A glutamate on one strand of a DUF3006 domain-containing protein from Halobacteria sits where two nanobody loops meet. In the starting design, CDR3 pairs with its backbone while CDR2 supplies further hydrogen bonds.

Target sequence: MIDDGTYTAVLDRFEDDLAVLLVEGEEDLVGELVVEREELPEDGQHVDAVVTVVVEDGELDDVWYEEAETDERKESVQSRFDRLSERPPSDDDEEV

Starting nanobody: QVQLVETGGGLVQPGGSLRLSCTASGFTVSDAAMNWVRQAPGKGLEWLSGIGFRRDRTYYADSVKGRFTISRDNAKNTLYLQMNSLQPDDTAVYFCAKPKSTRVIIFGDIGNFDYWGQGTQVTVSS

Co-folded model of the target and the binder:
């Protein structure tokens, strides 16, 4: 359960000048945000960017980019891939 | 001037199927998060399913996942709910609904839905 309408969201895709973010709950996706690209922090204007959003009365109240969480999720995916394939990590395996 | 009208309800035997329709006017159905909600006799509102902005990303309550399928036909500006394997506990009035905002959509947050149809009765009985 998310207190006070604060949510974690991940940028899923762009639709023309709009960005569509997927809102996460405890175990599943629970919603979507459709905002203009320019309403997002400059650092978070890319697919897979993790942001924190505050929603009040059905409107977006605030948004900020979660750089550490974004990076951590990228590293977690690469680490699982390396273990399952039994490949050692390398500098060239960064995927963005 | 937003209007939602549900059709397709009726009486069906257990194990049967129905497809509900929700015809929208005053807005384009693909540009809104659309939802299905039901109210069983003497019970509160229960969110069932939602479909997201433009792309057909769909969301389901656990109680209906695997049995119900939400979809839409943009040419007819119509939302659908295909209901299979119906059981007596599915007896309810079924509504389509949407939030006022086109920007912030939490599926399952019934209190945030501002536009509702009049509902269509589904009765599952022998």
């Amino acid at each position: 359960m998310i207190d006070d309408g604060t949510y974690t969201a991940v940028l899923d895709r762009f639709e023309d000048d709009l960005a569509v973010l997927l809102v996460e709950g405890e175990e599943d996706l629970v919603g979507e945000l459709v905002v203009e690209r320019e309403e997002l922090p400059e650092d978070g204007q890319h697919v897979d960017a993790v942001v924190t959003v505050v929603v009040e009365d059905g409107e977006l109240d605030d948004v900020w980019y979660e750089e550490a969480e974004t990076d951590e999720r990228k590293e977690s995916v690469q680490s699982r891939f390396d273990r399952l394939s039994e490949r050692p990590p390398s500098d060239d395996d960064e995927e963005v | 001037q937003v209007q939602l009208v549900e059709t397709g309800g009726g009486l069906v035997q257990p194990g049967g199927s129905l497809r509900l329709s929700c015809t929208a006017s005053g807005f384009t159905v693909s540009d809104a998060a659309m939802n299905w909600v039901r109210q069983a006799p003497g019970k509160g509102l229960e969110w069932l399913s939602g479909i997201g902005f433009r792309r057909d990303r769909t969301y389901y309550a656990d109680s209906v996942k695997g049995r119900f399928t939400i979809s839409r036909d943009n040419a007819k500006n119509t939302l659908y709910l295909q209901m299979n394997s119906l059981q007596p506990d599915d007896t309810a009035v079924y509504f389509c609904a949407k939030p006022k905002s086109t920007r912030v959509i939490i599926f399952g947050d019934i209190g945030n839905f501002d536009y509702w149809g009049q509902g269509t009765q589904v009765t599952v009985s022998s």

That glutamate is the target's E32, with numbering sequential along each chain rather than by an antibody scheme. All structures and outcomes here are computed predictions, and real binding may differ. Each mutant is built on the current lead, initially the starting design, and compared with it.

## V to I at position 104

This CDR3 edit is predicted to improve binding. Valine rests against the target's L33, V55, G58 and E59, whereas isoleucine reaches I2 and L60. The extra carbon probably suits this largely hydrophobic patch, and the mutant becomes the current lead.

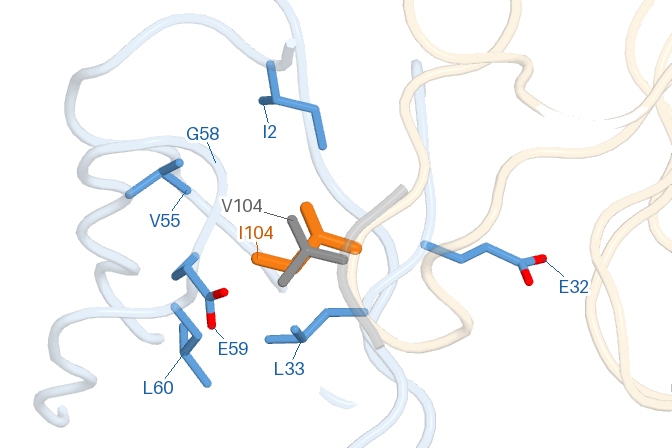
V to I at position 104, with the old side chain gray, the new one orange and target residues, including I2, L33 and L60, blue. Throughout, dashed lines are the polar contacts of just the one model drawn; a bond that most other predictions lack is treated as absent in the text.

## R to L at position 103

Predicted affinity is much lower. Arginine forms a backbone hydrogen bond with the target's V34 and a salt bridge with its E39. Leucine has no charge to offer E39, which may contribute, but the mutant cannot be placed reliably.

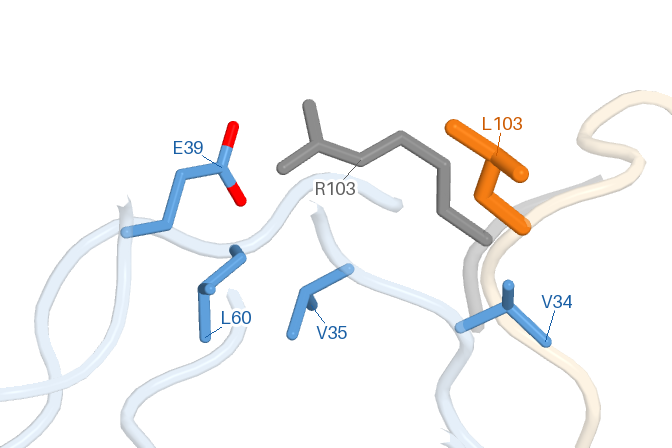
R to L at position 103, near target V34 and E39.

## N to F at position 112

The modelled interaction gets weaker. Asparagine touches the target's M1 and hydrogen bonds to its backbone, while phenylalanine finds no lasting partner. The binder's I104 also shifts from target I2 toward V55 and G58. Losing the polar link is a plausible cost.

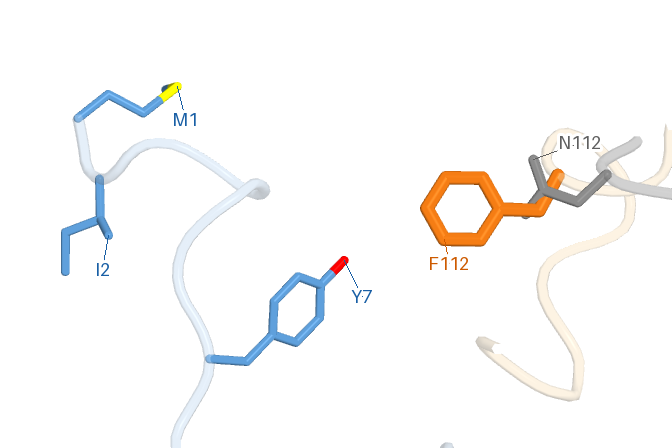
N to F at position 112, beside target M1, I2 and Y7.

## F to L at position 107

Leucine here is predicted to impair binding. It keeps the backbone hydrogen bond to the target's V30 and the contact with G31, but no longer reaches E32. A flat ring probably covers this stretch of strand better, since glycine leaves the backbone exposed.

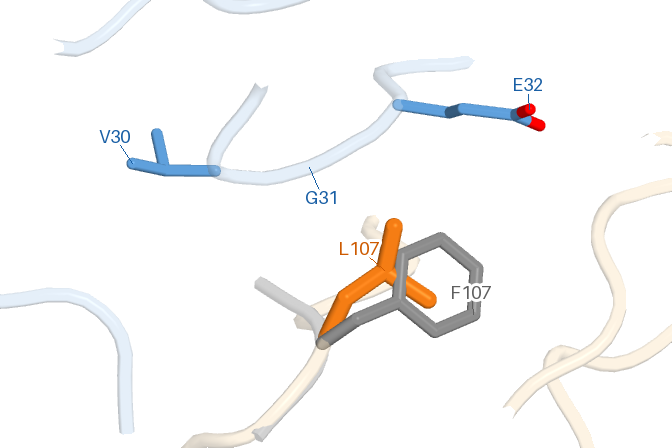
F to L at position 107, along target V30, G31 and E32.

## I to N at position 105

The predicted effect is strongly negative. Isoleucine pairs its backbone with that of the target's E32, and with asparagine no dependable arrangement emerges. Asparagine favors strands much less, so it may undermine that pairing.

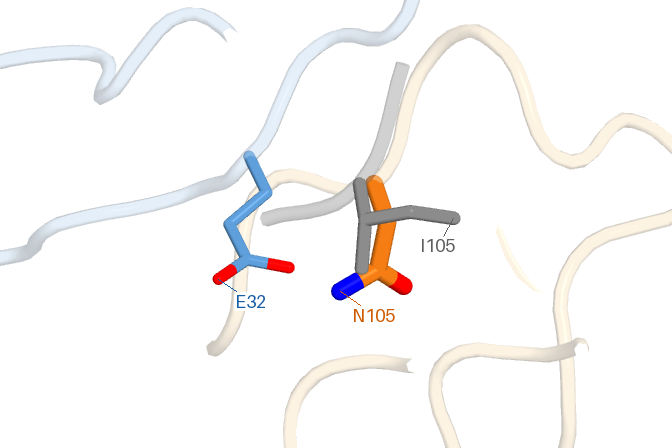
I to N at position 105, next to target E32.

## R to Y at position 103

Tyrosine is predicted to destabilize the complex greatly, leaving the binder's placement uncertain. Like leucine, it cannot reproduce arginine's salt bridge to the target's E39, and a large ring with a hydroxyl seems to be no substitute.

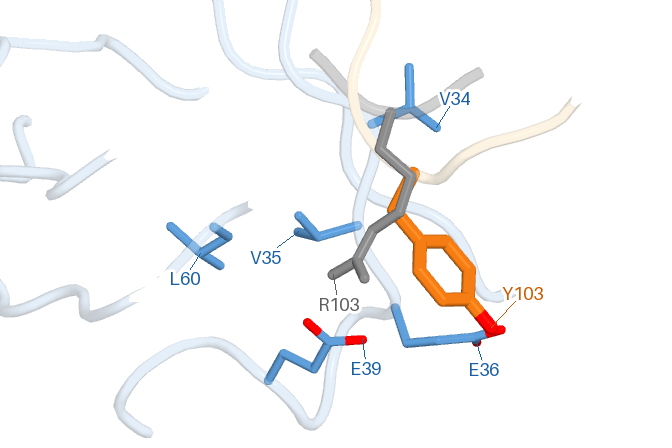
R to Y at position 103, with target V34, E36 and E39.

## G to S at position 52

Predicted affinity is lower with this CDR2 edit. Glycine only grazes the target's E32, while serine hydrogen bonds to both R13 and E32. Elsewhere, the binder's R55 gains contact with target E15, and its F107 leaves target G31. The contacts do not clearly explain the decline, though a side chain here may crowd the loops.

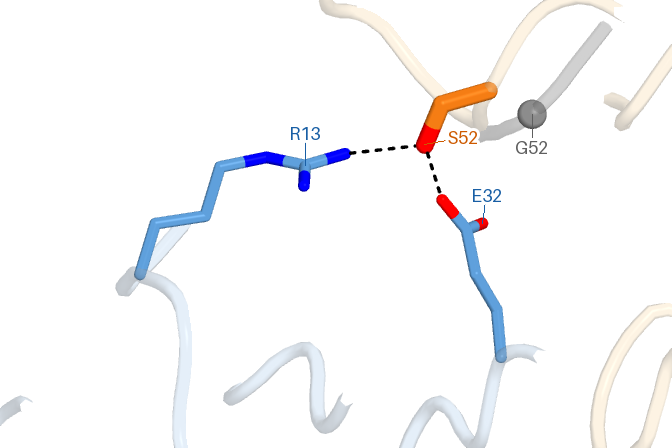
G to S at position 52, near target R13 and E32.

## R to S at position 103

With serine, the modelled interaction gets far weaker, and there is no trustworthy structure to inspect. Arginine's reach and its charge pairing with the target's E39 are both removed, and either could matter.

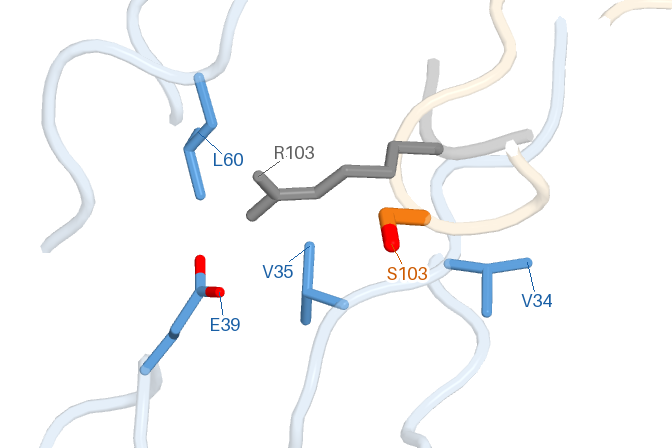
R to S at position 103, with target V34, E39 and L60.

## F to Q at position 107

The predicted effect is negative. The backbone hydrogen bond moves from the target's V30 to M1, and glutamine lies against V30 instead of G31 and E32. The binder's I104 also loses target I2 and L60, suggesting that the ring helps position the surrounding loop.

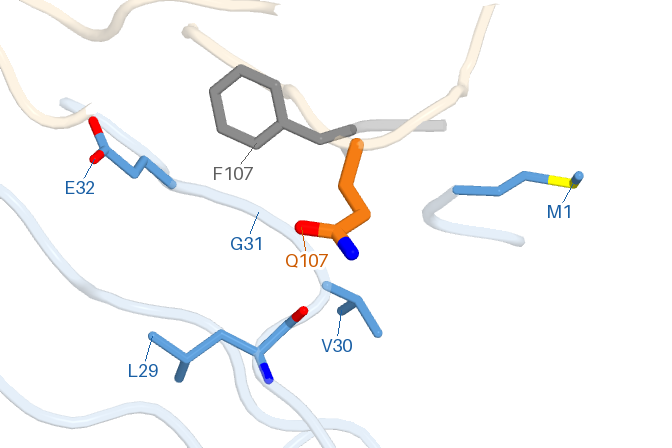
F to Q at position 107, with target M1, V30, G31 and E32.

## I to R at position 105

This edit is predicted to impair binding severely, and the mutant's contacts cannot be read with confidence. A positive charge near the target's E32 might look attractive, but isoleucine's link to it runs through the backbone. A long, charged side chain probably fits poorly here.

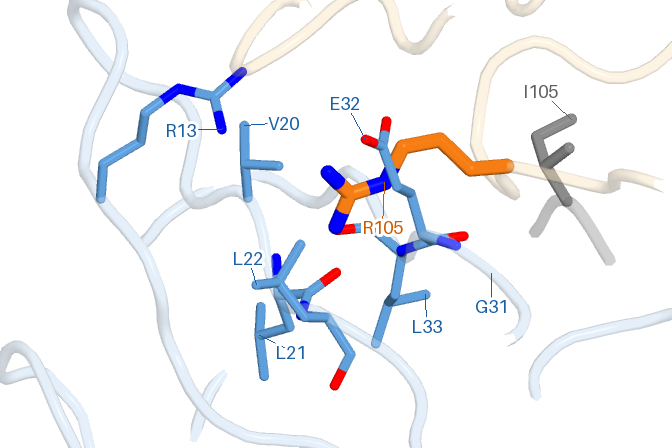
I to R at position 105, overlaid on the current lead's pose near target R13, V20, L22 and E32.

## I to K at position 105

Predicted affinity is far lower, again without a reliable structure. Three polar or charged replacements have now fared badly, which suggests that pairing with the target's E32 works best with a compact, hydrophobic residue.

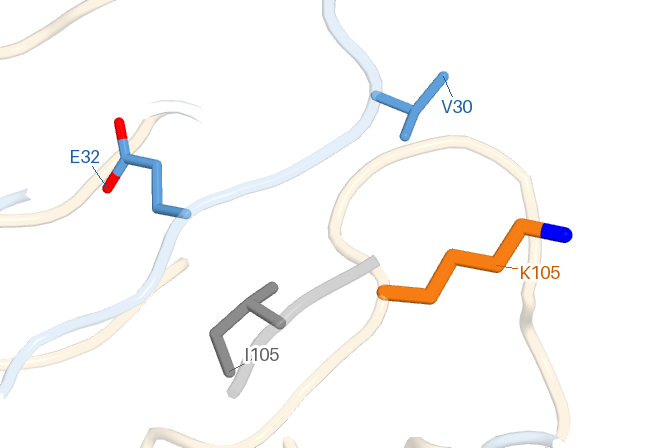
I to K at position 105, overlaid on the current lead's pose beside target V30 and E32.

## R to N at position 57

Asparagine is predicted to destabilize the complex. Arginine forms a salt bridge with the target's D12 and leans on L22. The shorter residue trades both for a hydrogen bond to target E32, apparently too little compensation.

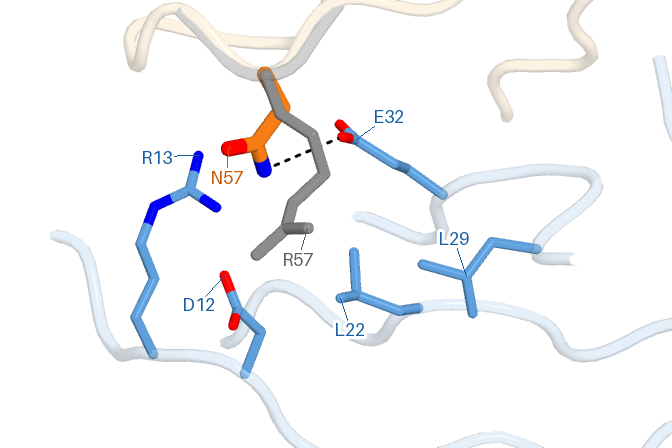
R to N at position 57, among target D12, L22 and E32.

## F to N at position 107

The modelled interaction gets much weaker, and the binder has no well-defined position. Asparagine is small and polar, so it presumably cannot replace the ring's broad contact with the target's G31 and E32. It costs more than either leucine or glutamine.

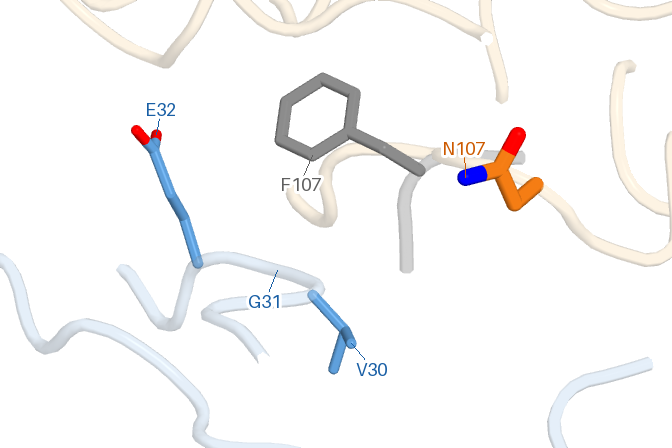
F to N at position 107, overlaid on the current lead's pose along target V30, G31 and E32.

## I to V at position 105

Predicted affinity is higher. Valine retains the backbone hydrogen bond to the target's E32 and also nestles against that residue, as the binder's Y59 now does. Some contacts with target E15, L18 and L60 drop away. Valine keeps isoleucine's hydrophobic, beta-branched character in a smaller volume, which may let the strands settle together. This mutant, also carrying I104, becomes the current lead.

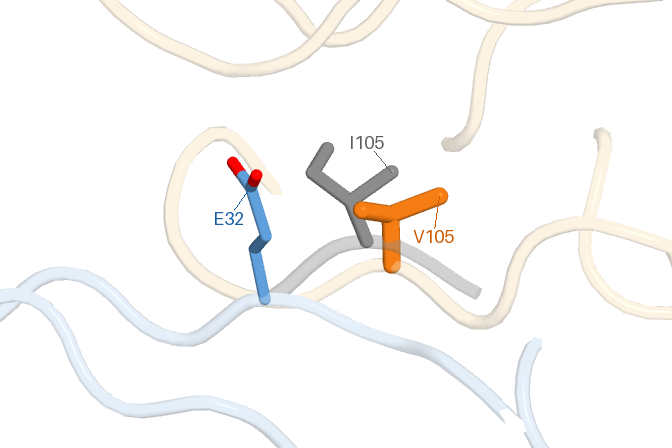
I to V at position 105, beside target E32.

## T to I at position 102

Isoleucine is predicted to stabilize the complex. Threonine has no consistent partner, whereas isoleucine meets the target's V34, a likely hydrophobic gain. In CDR2, F53 regains target L18 and R54 gains a salt bridge to target D16, although R55 loses one to target E15. The edit joins the current lead.

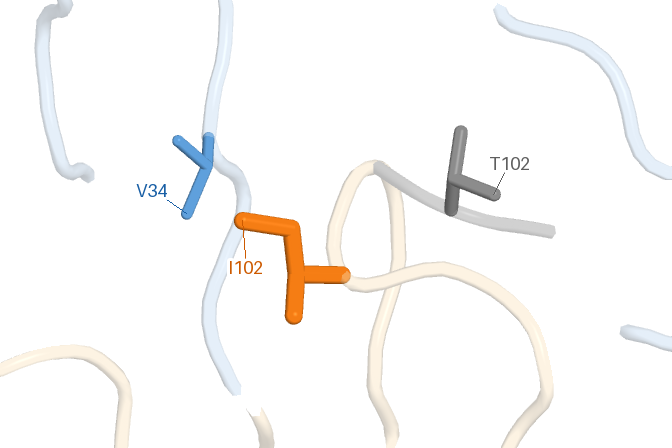
T to I at position 102, next to target V34.

## I to V at position 106

The predicted effect is large and negative. Isoleucine touches the target's I2, Y7 and V23, while valine keeps I2 and exchanges the other two for V30. The missing carbon seems necessary to reach into this hydrophobic cluster, even though the same trimming helps one position earlier.

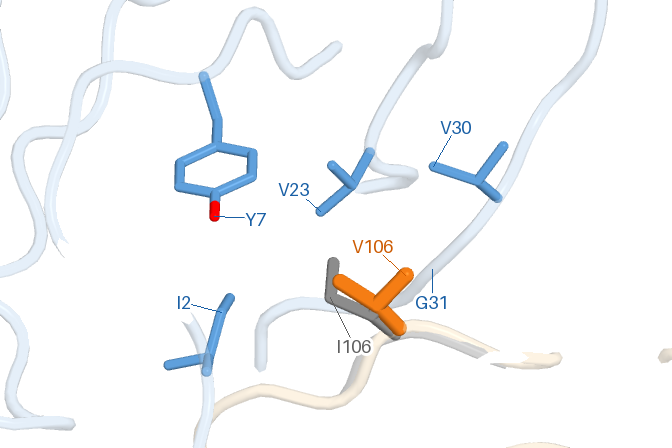
I to V at position 106, among target I2, Y7, V23 and V30.

## R to Q at position 103

Glutamine is predicted to impair binding. It preserves the backbone hydrogen bond to the target's V34 and touches L60, but the E39 salt bridge disappears, as does the contact between the binder's I102 and target V34. The penalty is milder than with leucine, tyrosine or serine, though those were made on an earlier lead. A long, flexible, polar side chain may therefore matter alongside charge.

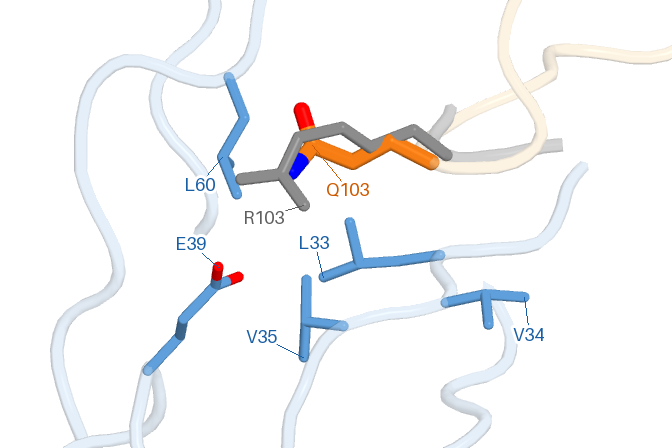
R to Q at position 103, with target V34, E39 and L60.

## Y to I at position 59

Here the modelled interaction gets far weaker. Tyrosine lies against the target's L29 and E32 and hydrogen bonds to the latter, while isoleucine holds only L29. The binder's I102 and I104 also lose contacts. Both ring and hydroxyl may contribute, since this edit removes them together.

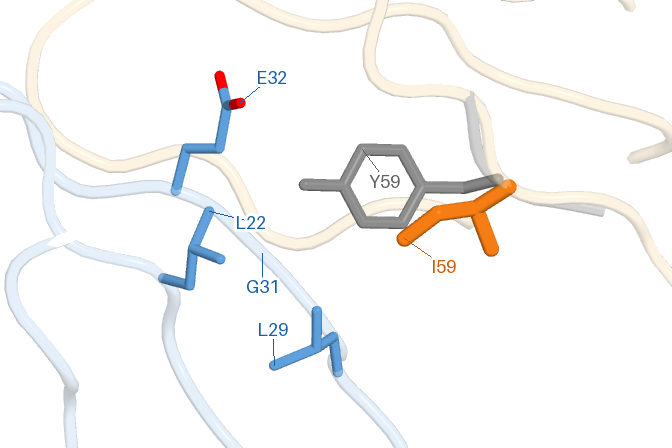
Y to I at position 59, near target L29 and E32.

## F to Y at position 53

Predicted affinity is essentially unchanged. Tyrosine keeps the backbone hydrogen bonds to the target's R13 and E32 and the packing against E15, V20 and V34, losing only L18. The hydroxyl appears tolerated without adding anything, so the current lead keeps phenylalanine.

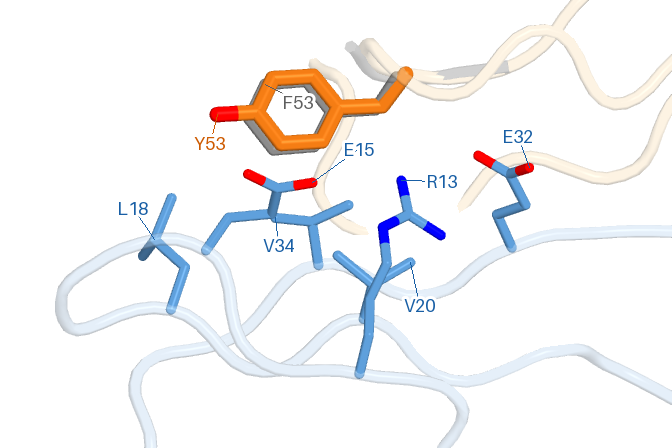
F to Y at position 53, among target E15, L18, V20 and V34.

## What this target wants

The best design combines T to I at position 102, V to I at position 104 and I to V at position 105. Its predicted binding is much stronger than the starting design's, and its interface is modelled with confidence.

Final nanobody: QVQLVETGGGLVQPGGSLRLSCTASGFTVSDAAMNWVRQAPGKGLEWLSGIGFRRDRTYYADSVKGRFTISRDNAKNTLYLQMNSLQPDDTAVYFCAKPKSIRIVIFGDIGNFDYWGQGTQVTVSS

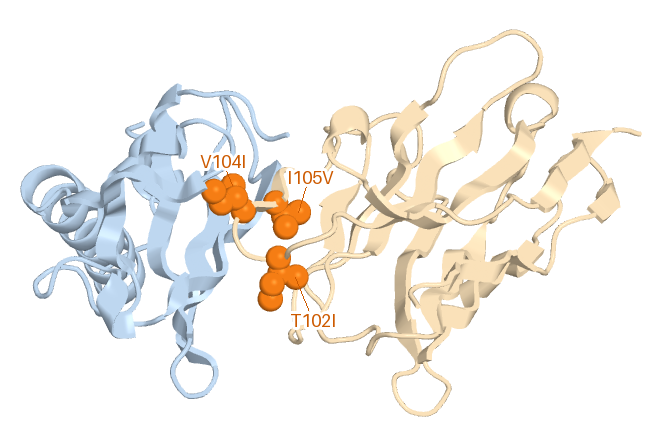
The whole final complex, with the target pale blue, the binder pale orange and the side chains that differ from the start as orange spheres.

The predictions favor a CDR3 that pairs its backbone with the target's V30, E32 and V34, supported by carefully sized hydrophobic side chains. On the binder, that means isoleucine at positions 102, 104 and 106, the smaller valine at 105 and a phenylalanine ring at 107.

Around that strand, they favor binder arginines at 103 and 57, facing the target's E39 and D12, tyrosine at 59 to engage target E32, and asparagine at 112 beside the target's N-terminus. Binder position 52 does better as glycine than serine, while 53 accepts either phenylalanine or tyrosine.

The binder edits to avoid most, by predicted cost, are polar or charged residues at 105, leucine, tyrosine or serine at 103, valine at 106, asparagine at 107 and isoleucine at 59.